Mutational analysis of a minibinder against an inhibitor I9 domain

The target is an inhibitor I9 domain-containing protein from Bacillales, and the sequence used here may represent a single domain of it.

Target sequence: MQSQIYIDPKIDIASDEYIGIIIEFKIKPAKTAVATCISNLTIEQAKQQVETSHQTFQMELKQLEESLIEYFIINTYKDSFNGVSMRLKGNTVQRLLLSTVIKAIYKTDEMNLPKKPGDTRY

Starting binder sequence: SKFNPNKFFRRMDKALDELLKKAEKEGSEEGYKEVEQLYDKYMAEFRRRLEEAQEEEEEEEEED

Here is the predicted structure of the unmutated complex.
């Protein structure tokens, strides 16, 4: 199942340097999802779809860890944006193309992403 | 100071919450379409601001 994951062309996929990215998941946030499928989806069901996106992504990240790839999750977004922000080396971004939940990957230039350096993942 | 995605998403959250509450109160299909359209508008602006790379003055900073 090949997805058409958008990768921001500003990401240097050959670089050995860490970059910040924002990942948009395929599932719409709950508020928007209920507006799109109002007759068949409750807000609680839509929130569960968002939670499932994040759970699946965490399993995908575990596969990166098994390949010894370092990454750092900076923020998790579940409200009106469904996705995460993270740091990893540019040359590892292509590994994310195996994801089943990612819709798009955007580069964030040097920004002061709110880094709560949850140093729990390298 | 540059584009701050977290602050952008917080403003987006508030706007969508208000519009969704209005749509729910009215019970109208048109109101729900407005919510979806507003989401699409915010996502397009988000992508545009990231592509501009930063000339952004609104960054107010940090997350909560």
């Amino acid at each position: 199942m090949q997805s058409q994951i958008y990768i921001d062309p500003k990401i240097d996929i050959a670089s050995d340097e860490y970059i910040g990215i924002i990942i948009e998941f395929k599932i719409k946030p709950a508020k928007t999802a209920v507006a799109t499928c109002i007759s068949n989806l409750t807000i609680e069901q839509a929130k569960q779809q968002v939670e499932t996106s994040h759970q699946t992504f965490q399993m995908e990240l575990k596969q990166l860890e098994e390949s010894l790839i370092e990454y750092f999750i900076i923020n998790t977004y579940k409200d009106s944006f469904n996705g995460v922000s993270m740091r990893l080396k540019g040359n590892t971004v292509q590994r994310l193309l195996l994801s089943t939940v990612i819709k798009a990957i955007y580069k964030t230039d040097e920004m002061n992403l709110p880094k709560k350096p949850g140093d729990t993942r390298y | 100071s540059k584009f701050n995605p977290n602050k952008f998403f917080r403003r987006m959250d508030k706007a969508l919450d208000e519009l969704l509450k209005k749509a729910e109160k009215e019970g109208s299909e048109e109101g729900y379409k407005e919510v979806e359209q507003l989401y699409d508008k915010y996502m397009a602006e988000f992508r545009r601001r990231l592509e501009e790379a930063q000339e952004e003055e609104e960054e107010e900073e940090e997350e909560d």

The target site spans a helical region around Lys31 and Ala35, strands bearing Ile22, Tyr77 and Tyr106, and loops that include Ser80, Phe81 and Asp109. The 64-residue binder meets it with two helices. All structures and binding outcomes described here are computed predictions, and none has been measured. Each design is made from, and compared with, the best so far, called the reference. Residues belong to the binder unless assigned to the target.

Phe46Tyr, in the second helix, gives a much lower predicted affinity. Phe46 rests against target Ile22 and Tyr106, whereas the variant cannot be placed reliably. The added hydroxyl is probably costly to bury on this nonpolar surface.

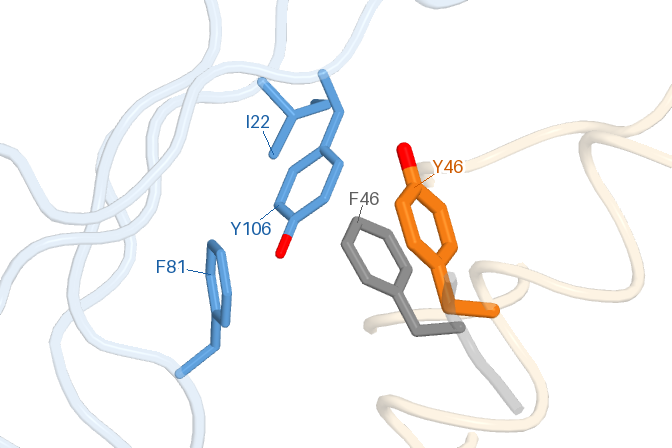
Phe46Tyr beside target Ile22, Phe81 and Tyr106, with the old side chain gray, the new one orange and target residues blue. Throughout, dashed lines are the polar contacts of just the one model drawn; some don't hold up in repeat predictions, and the text doesn't count them.

Ser28Thr with Asp40Glu leaves predicted affinity about the same. Loop position 28 makes no lasting contact either way. The longer Glu40 reaches from the second helix to form a salt bridge with target Lys28, without evident benefit, and the reference stays.

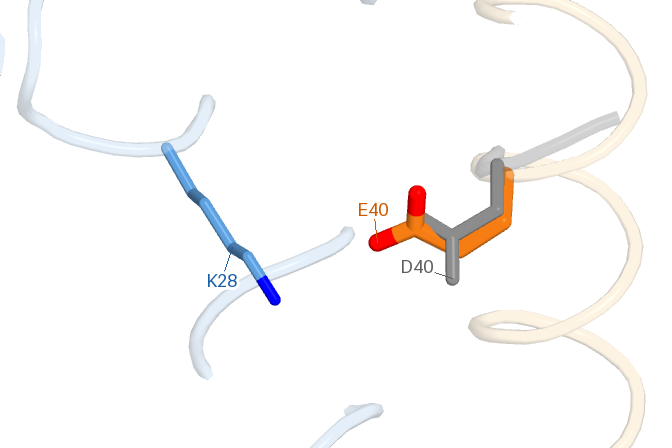
Asp40Glu with target Lys28.

With Glu36Val and Gln54Asn, both in the second helix, predicted affinity is higher, and both are carried forward. Position 36 trades a salt bridge to target Lys28 for packing against target Ala35 and Thr36, which suits a small nonpolar side chain. Gln54 only grazes target Asp109, while Asn54 meets target Lys10 and hydrogen-bonds to the backbone of target Lys107. Either mutation could account for the gain.

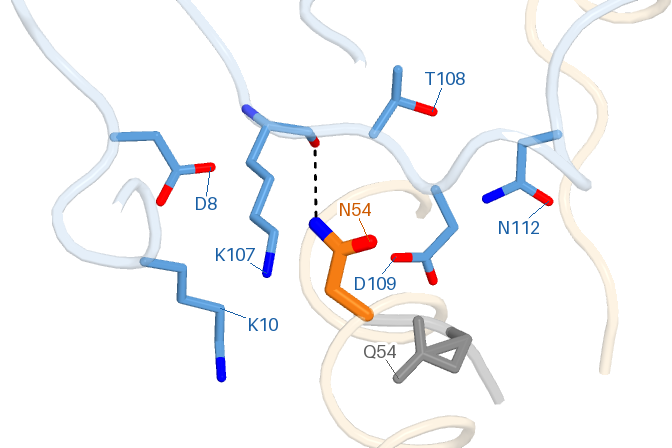
Gln54Asn near target Lys10, Lys107 and Asp109, with the old binder laid onto the new pose.

Combining Asn6Asp, Phe9Leu and Tyr32Leu lowers predicted affinity sharply. Asp6 keeps a hydrogen bond to target Tyr77 and adds one to target Asn75. Leu9 still touches target Tyr77 and Phe81, but Leu32 no longer reaches target Ile38. The leucines may cover the surface less fully than the rings they replace.

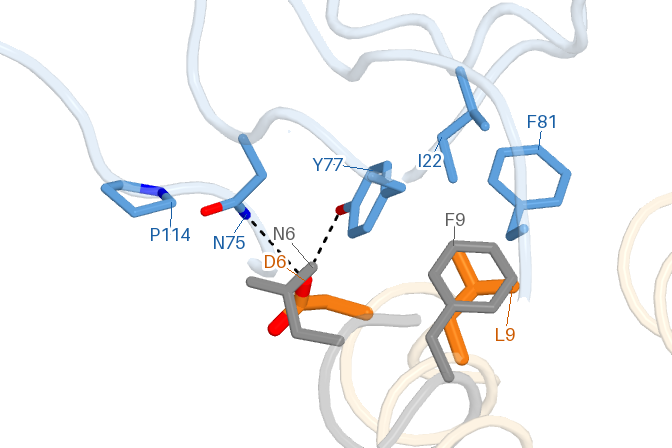
Phe9Leu and Asn6Asp with target Asn75, Tyr77 and Phe81.

Phe9Trp, Leu16Phe and Glu57Lys together raise predicted affinity and enter the reference. In the first helix, the broader Trp9 lies against target Ser80 and Phe81, and Phe16 keeps the leucine's contact with target Ser80. In the second, Lys57 removes a like-charge pairing with target Asp109. Fuller packing and reduced repulsion are both plausible causes.

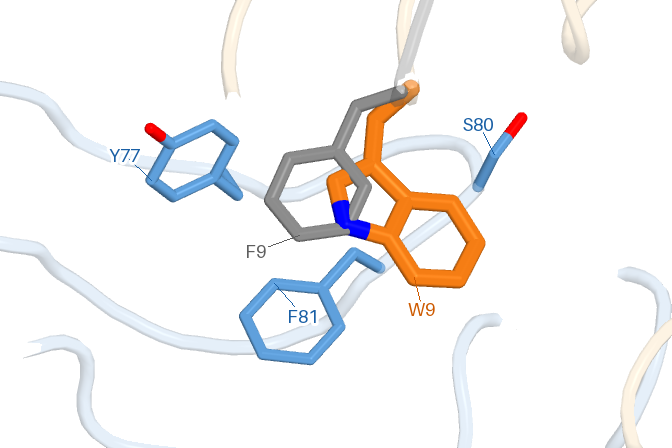
Phe9Trp with target Tyr77, Ser80 and Phe81.

Asn6Trp alone yields a higher predicted affinity and is retained. Like the asparagine, this first-helix tryptophan contacts target Asn75 and Tyr77, but it also makes a backbone hydrogen bond with the latter. Its large ring probably covers the strand better.

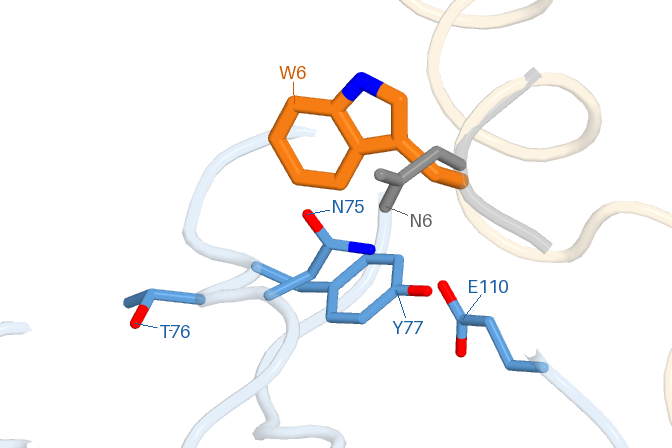
Asn6Trp with target Asn75, Thr76, Tyr77 and Glu110.

For Leu20Glu, Glu24Met and Asp40Glu, predicted affinity is far lower. Glu20, in the first helix, adds a salt bridge to the leucine's contact with target Lys31, while positions 24 and 40 have no stable partner. Asp17 loses its packing against that lysine, so the acids may compete for it, and leucine may better suit its aliphatic stem.

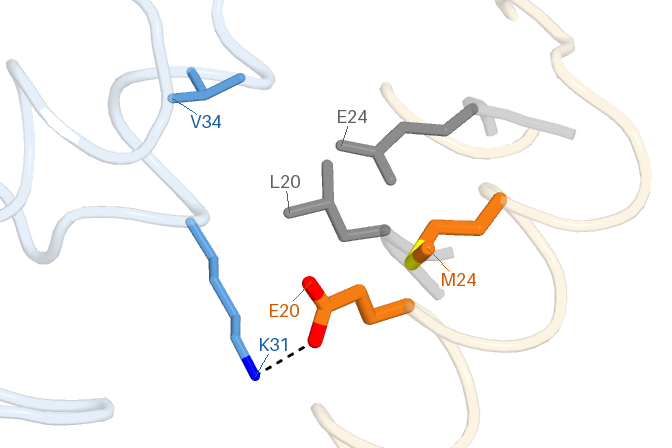
Leu20Glu and Glu24Met with target Lys31 and Val34.

Phe16Ser with Tyr32Ile lowers predicted affinity. Position 16 exchanges packing against target Ser80 for a hydrogen bond to target Lys31, and Ile32 keeps target Ala35 but loses target Ile38. The new polar contact apparently does not make up for the missing rings.

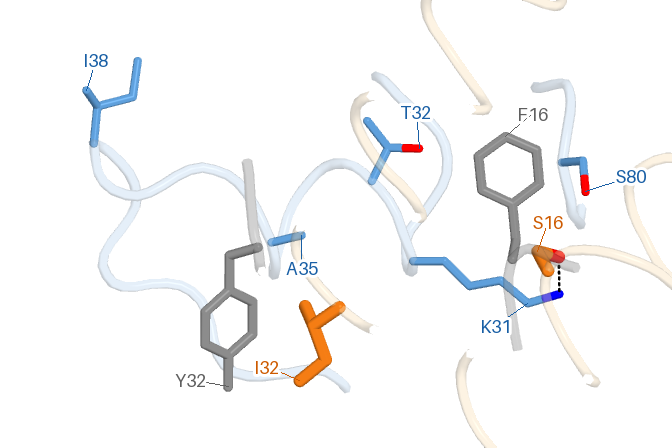
Phe16Ser and Tyr32Ile with target Lys31, Ala35, Ile38 and Ser80.

The design carrying Trp9Phe, Val36Glu and Lys57Ala has a much lower predicted affinity. Phe9 makes a backbone hydrogen bond with target Ser80 in place of packing there, Glu36 regains target Lys28 but leaves target Ala35, and Ala57 sits against target Asp109. Trp6 also loses its backbone hydrogen bond, suggesting a loosening beyond the mutated positions.

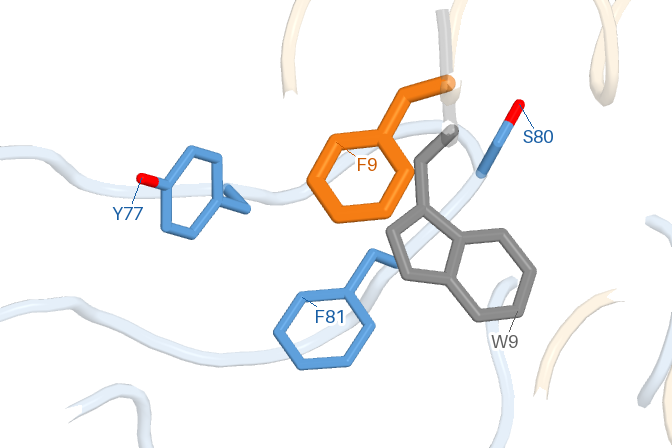
Trp9Phe with target Tyr77, Ser80 and Phe81.

When Tyr32Thr is paired with Val35Glu, predicted affinity falls steeply. Both original second-helix residues contact target Ala35. Thr32 still does, without reaching target Ile38, whereas Glu35 merely brushes target Lys31. A carboxylate is probably a poor match for this nonpolar patch.

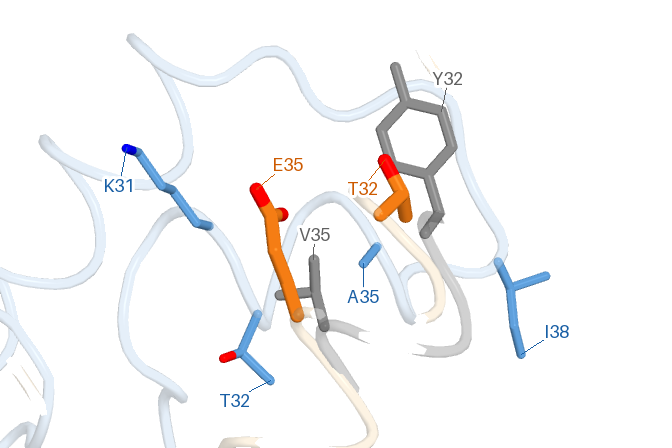
Tyr32Thr and Val35Glu with target Lys31, Thr32, Ala35 and Ile38.

Pro5Thr, Phe16Ser and Leu50Met leave predicted affinity essentially unchanged and are not retained. Thr5 hydrogen-bonds to target Glu110, and Ser16 to target Lys31 and Ser80. Met50 keeps target Tyr106 and gains a backbone hydrogen bond with target Lys10, but loses target Ile22 and Thr108. Polar gains may be offsetting lost packing.

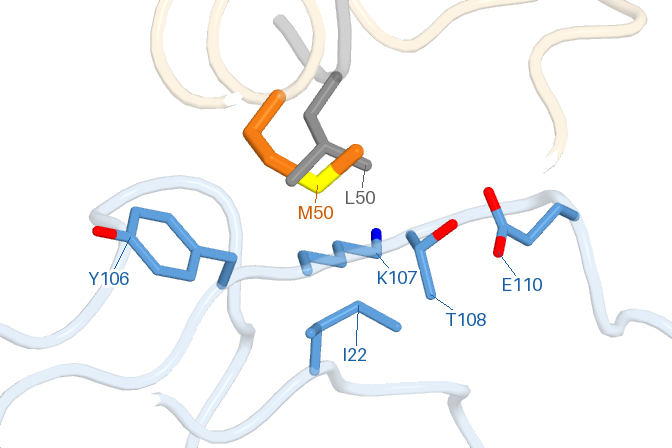
Leu50Met with target Ile22, Tyr106 and Thr108.

With Pro5Glu and Asp13Lys, both in the first helix, predicted affinity is much lower, and no dependable binding geometry emerges. In the reference, Pro5 touches target Ile22 and Glu110, where a glutamate could be repelled. Lysine might seem a good partner for nearby target Asp79, but it removes the carboxylate of Asp13, which hydrogen-bonds to target Ser80.

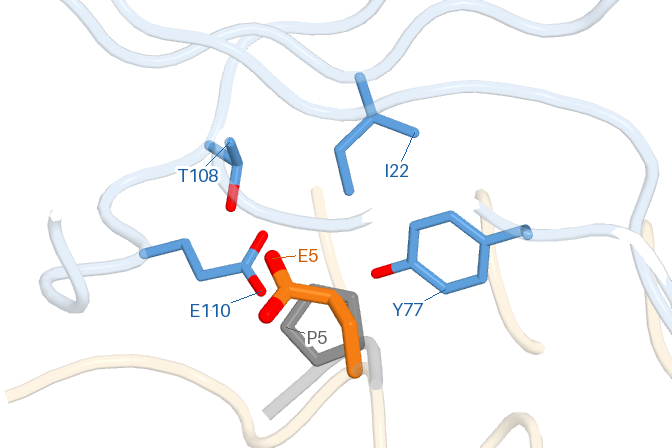
Pro5Glu near target Ile22, Tyr77 and Glu110, with the variant laid onto the earlier design's pose.

Reverting through Trp9Phe, Phe16Leu and Val36Glu brings a large drop in predicted affinity. Leu16 preserves contact with target Ser80, but Phe9 again gives up packing there, and Glu36 again trades target Ala35 for target Lys28. The repeated pattern points to position 9, position 36 or both.

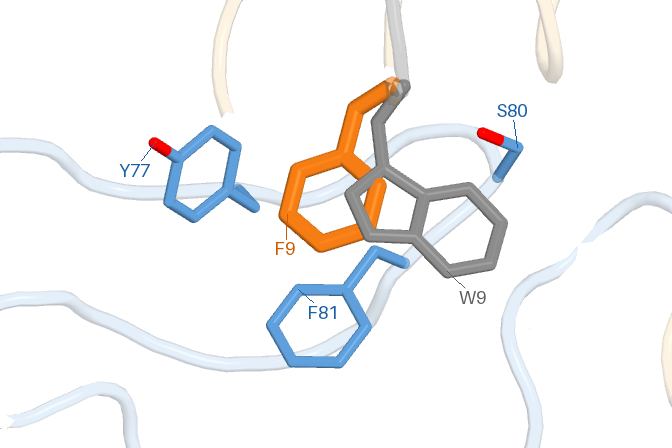
Trp9Phe beside target Tyr77, Ser80 and Phe81.

Asn4Ser, Glu59Ala and Glu62Ala give a higher predicted affinity, and this design becomes the reference. Position 4 lies in the opening loop and the others near the end of the second helix. None engages the target consistently before or after, so the contacts do not explain the gain.

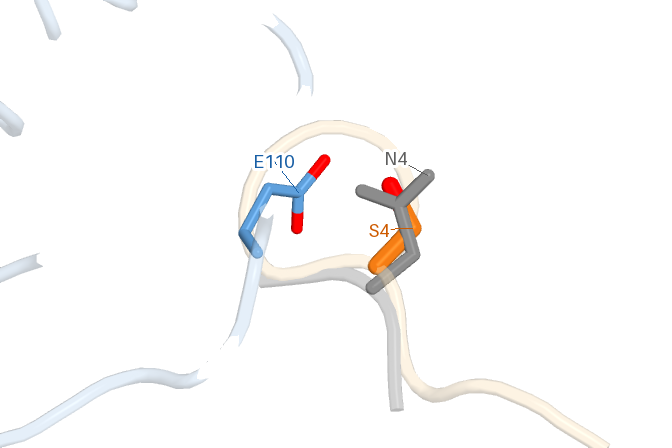
Asn4Ser with target Glu110.

Tyr39Arg with Glu51Met makes predicted affinity far lower and leaves the binder's placement uncertain. In the reference's second helix, Tyr39 lies across target Lys28, Pro29 and Thr32, and Glu51 forms a salt bridge with target Lys10. Arginine would put positive charge beside a lysine, and methionine cannot form the bridge, so either could be responsible.

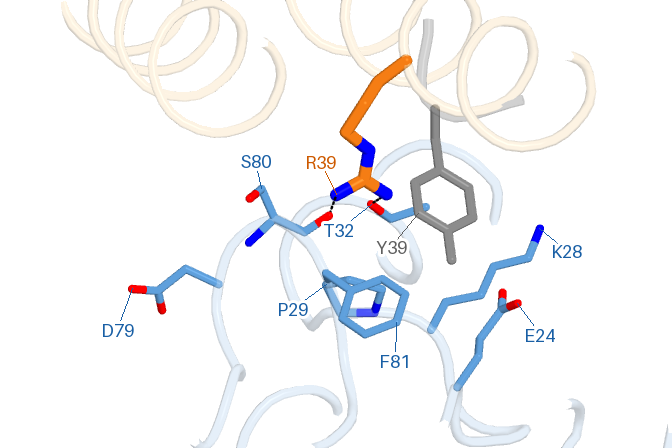
Tyr39Arg with target Glu24, Lys28, Pro29 and Thr32.

After Pro5Val, Leu20Met and Tyr32Met, predicted affinity is lower. They keep their respective contacts with target Ile22, Lys31 and Ala35, and Met20 adds target Val34. Leu50 slips away from target Ile22, but otherwise the contacts offer little explanation.

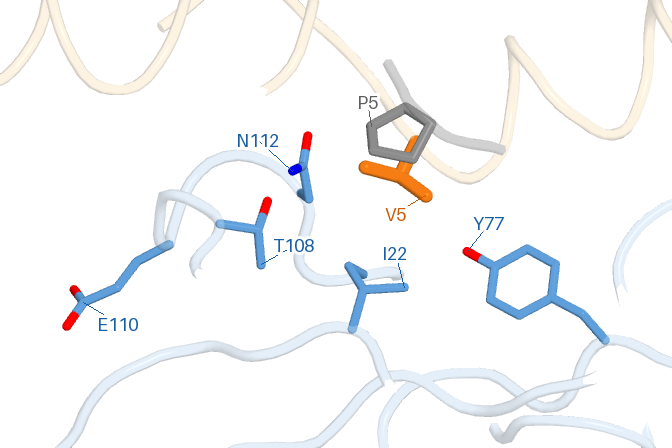
Pro5Val with target Ile22, Tyr77 and Glu110.

Ser4Asn, Trp6Asn and Trp9Phe greatly lower predicted affinity. Position 4 remains without a steady partner. Asn6 hydrogen-bonds to target Tyr77 but lacks the tryptophan's packing, and Phe9 no longer covers target Ser80. This is consistent with a preference for large rings here, already isolated at position 6.

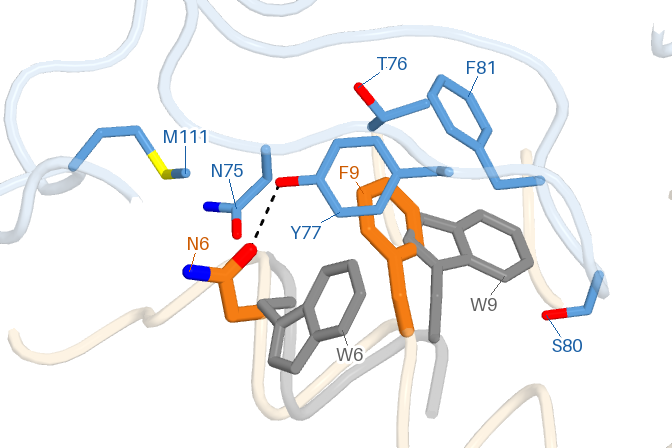
Trp6Asn and Trp9Phe with target Asn75, Tyr77, Ser80 and Phe81.

For Trp9Tyr with Lys57His, predicted affinity is much lower, and the complex cannot be modelled with confidence. Tyrosine may fail to reproduce the fit of Trp9 against target Tyr77, Ser80 and Phe81, while a mostly neutral histidine would offer target Asp109 less attraction than lysine.

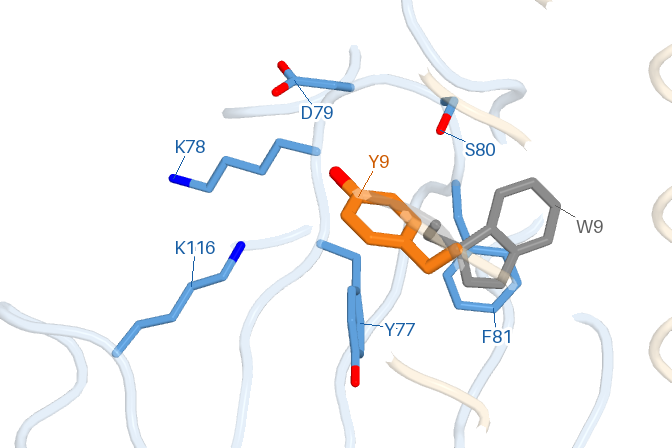
Trp9Tyr with target Tyr77, Asp79, Ser80 and Phe81.

The best design overall carries Asn4Ser, Asn6Trp, Phe9Trp, Leu16Phe, Glu36Val, Gln54Asn, Glu57Lys, Glu59Ala and Glu62Ala. Its predicted affinity is far higher than that of the starting binder, and its interface is modelled with confidence.

Final binder sequence: SKFSPWKFWRRMDKAFDELLKKAEKEGSEEGYKEVVQLYDKYMAEFRRRLEEANEEKEAEEAED

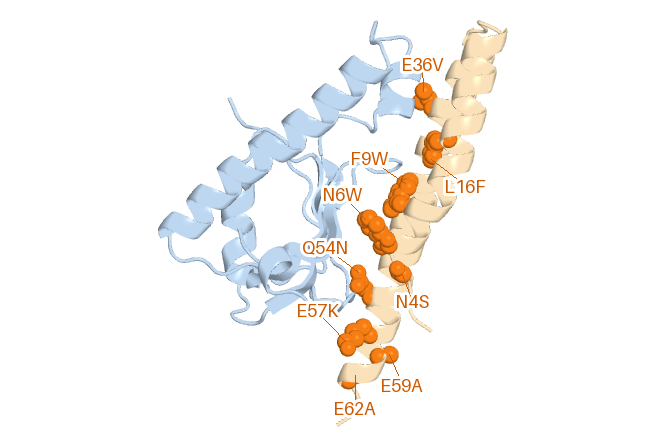
The final complex, with the target pale blue, the binder pale orange and side chains that differ from the start as orange spheres.

On the first helix, the predictions favor tryptophans at positions 6 and 9, covering the target surface from Asn75 to Phe81. Beside them, Asp13 hydrogen-bonds to target Ser80, Phe16 rests against it, and Asp17 and Leu20 engage target Lys31. On the second helix, they favor Tyr32, valines at 35 and 36, and Tyr39 against the target's helical region, then nonpolar Met43, Phe46 and Leu50 over target Phe81, Ile22 and Tyr106. Polar side chains complete the interface, with Asn54 at the backbone of target Lys107, Lys57 beside target Asp109, and Glu51 and Glu58 paired with target Lys10.

The predictions disfavor a hydroxyl on the ring at position 46, smaller side chains at 6 and 9, and charges in place of packing residues at 5, 20, 35, 36 and 39, even where a salt bridge results. Only Phe46Tyr and Asn6Trp are tested alone, so the other preferences are inferred from combined mutations and modelled contacts.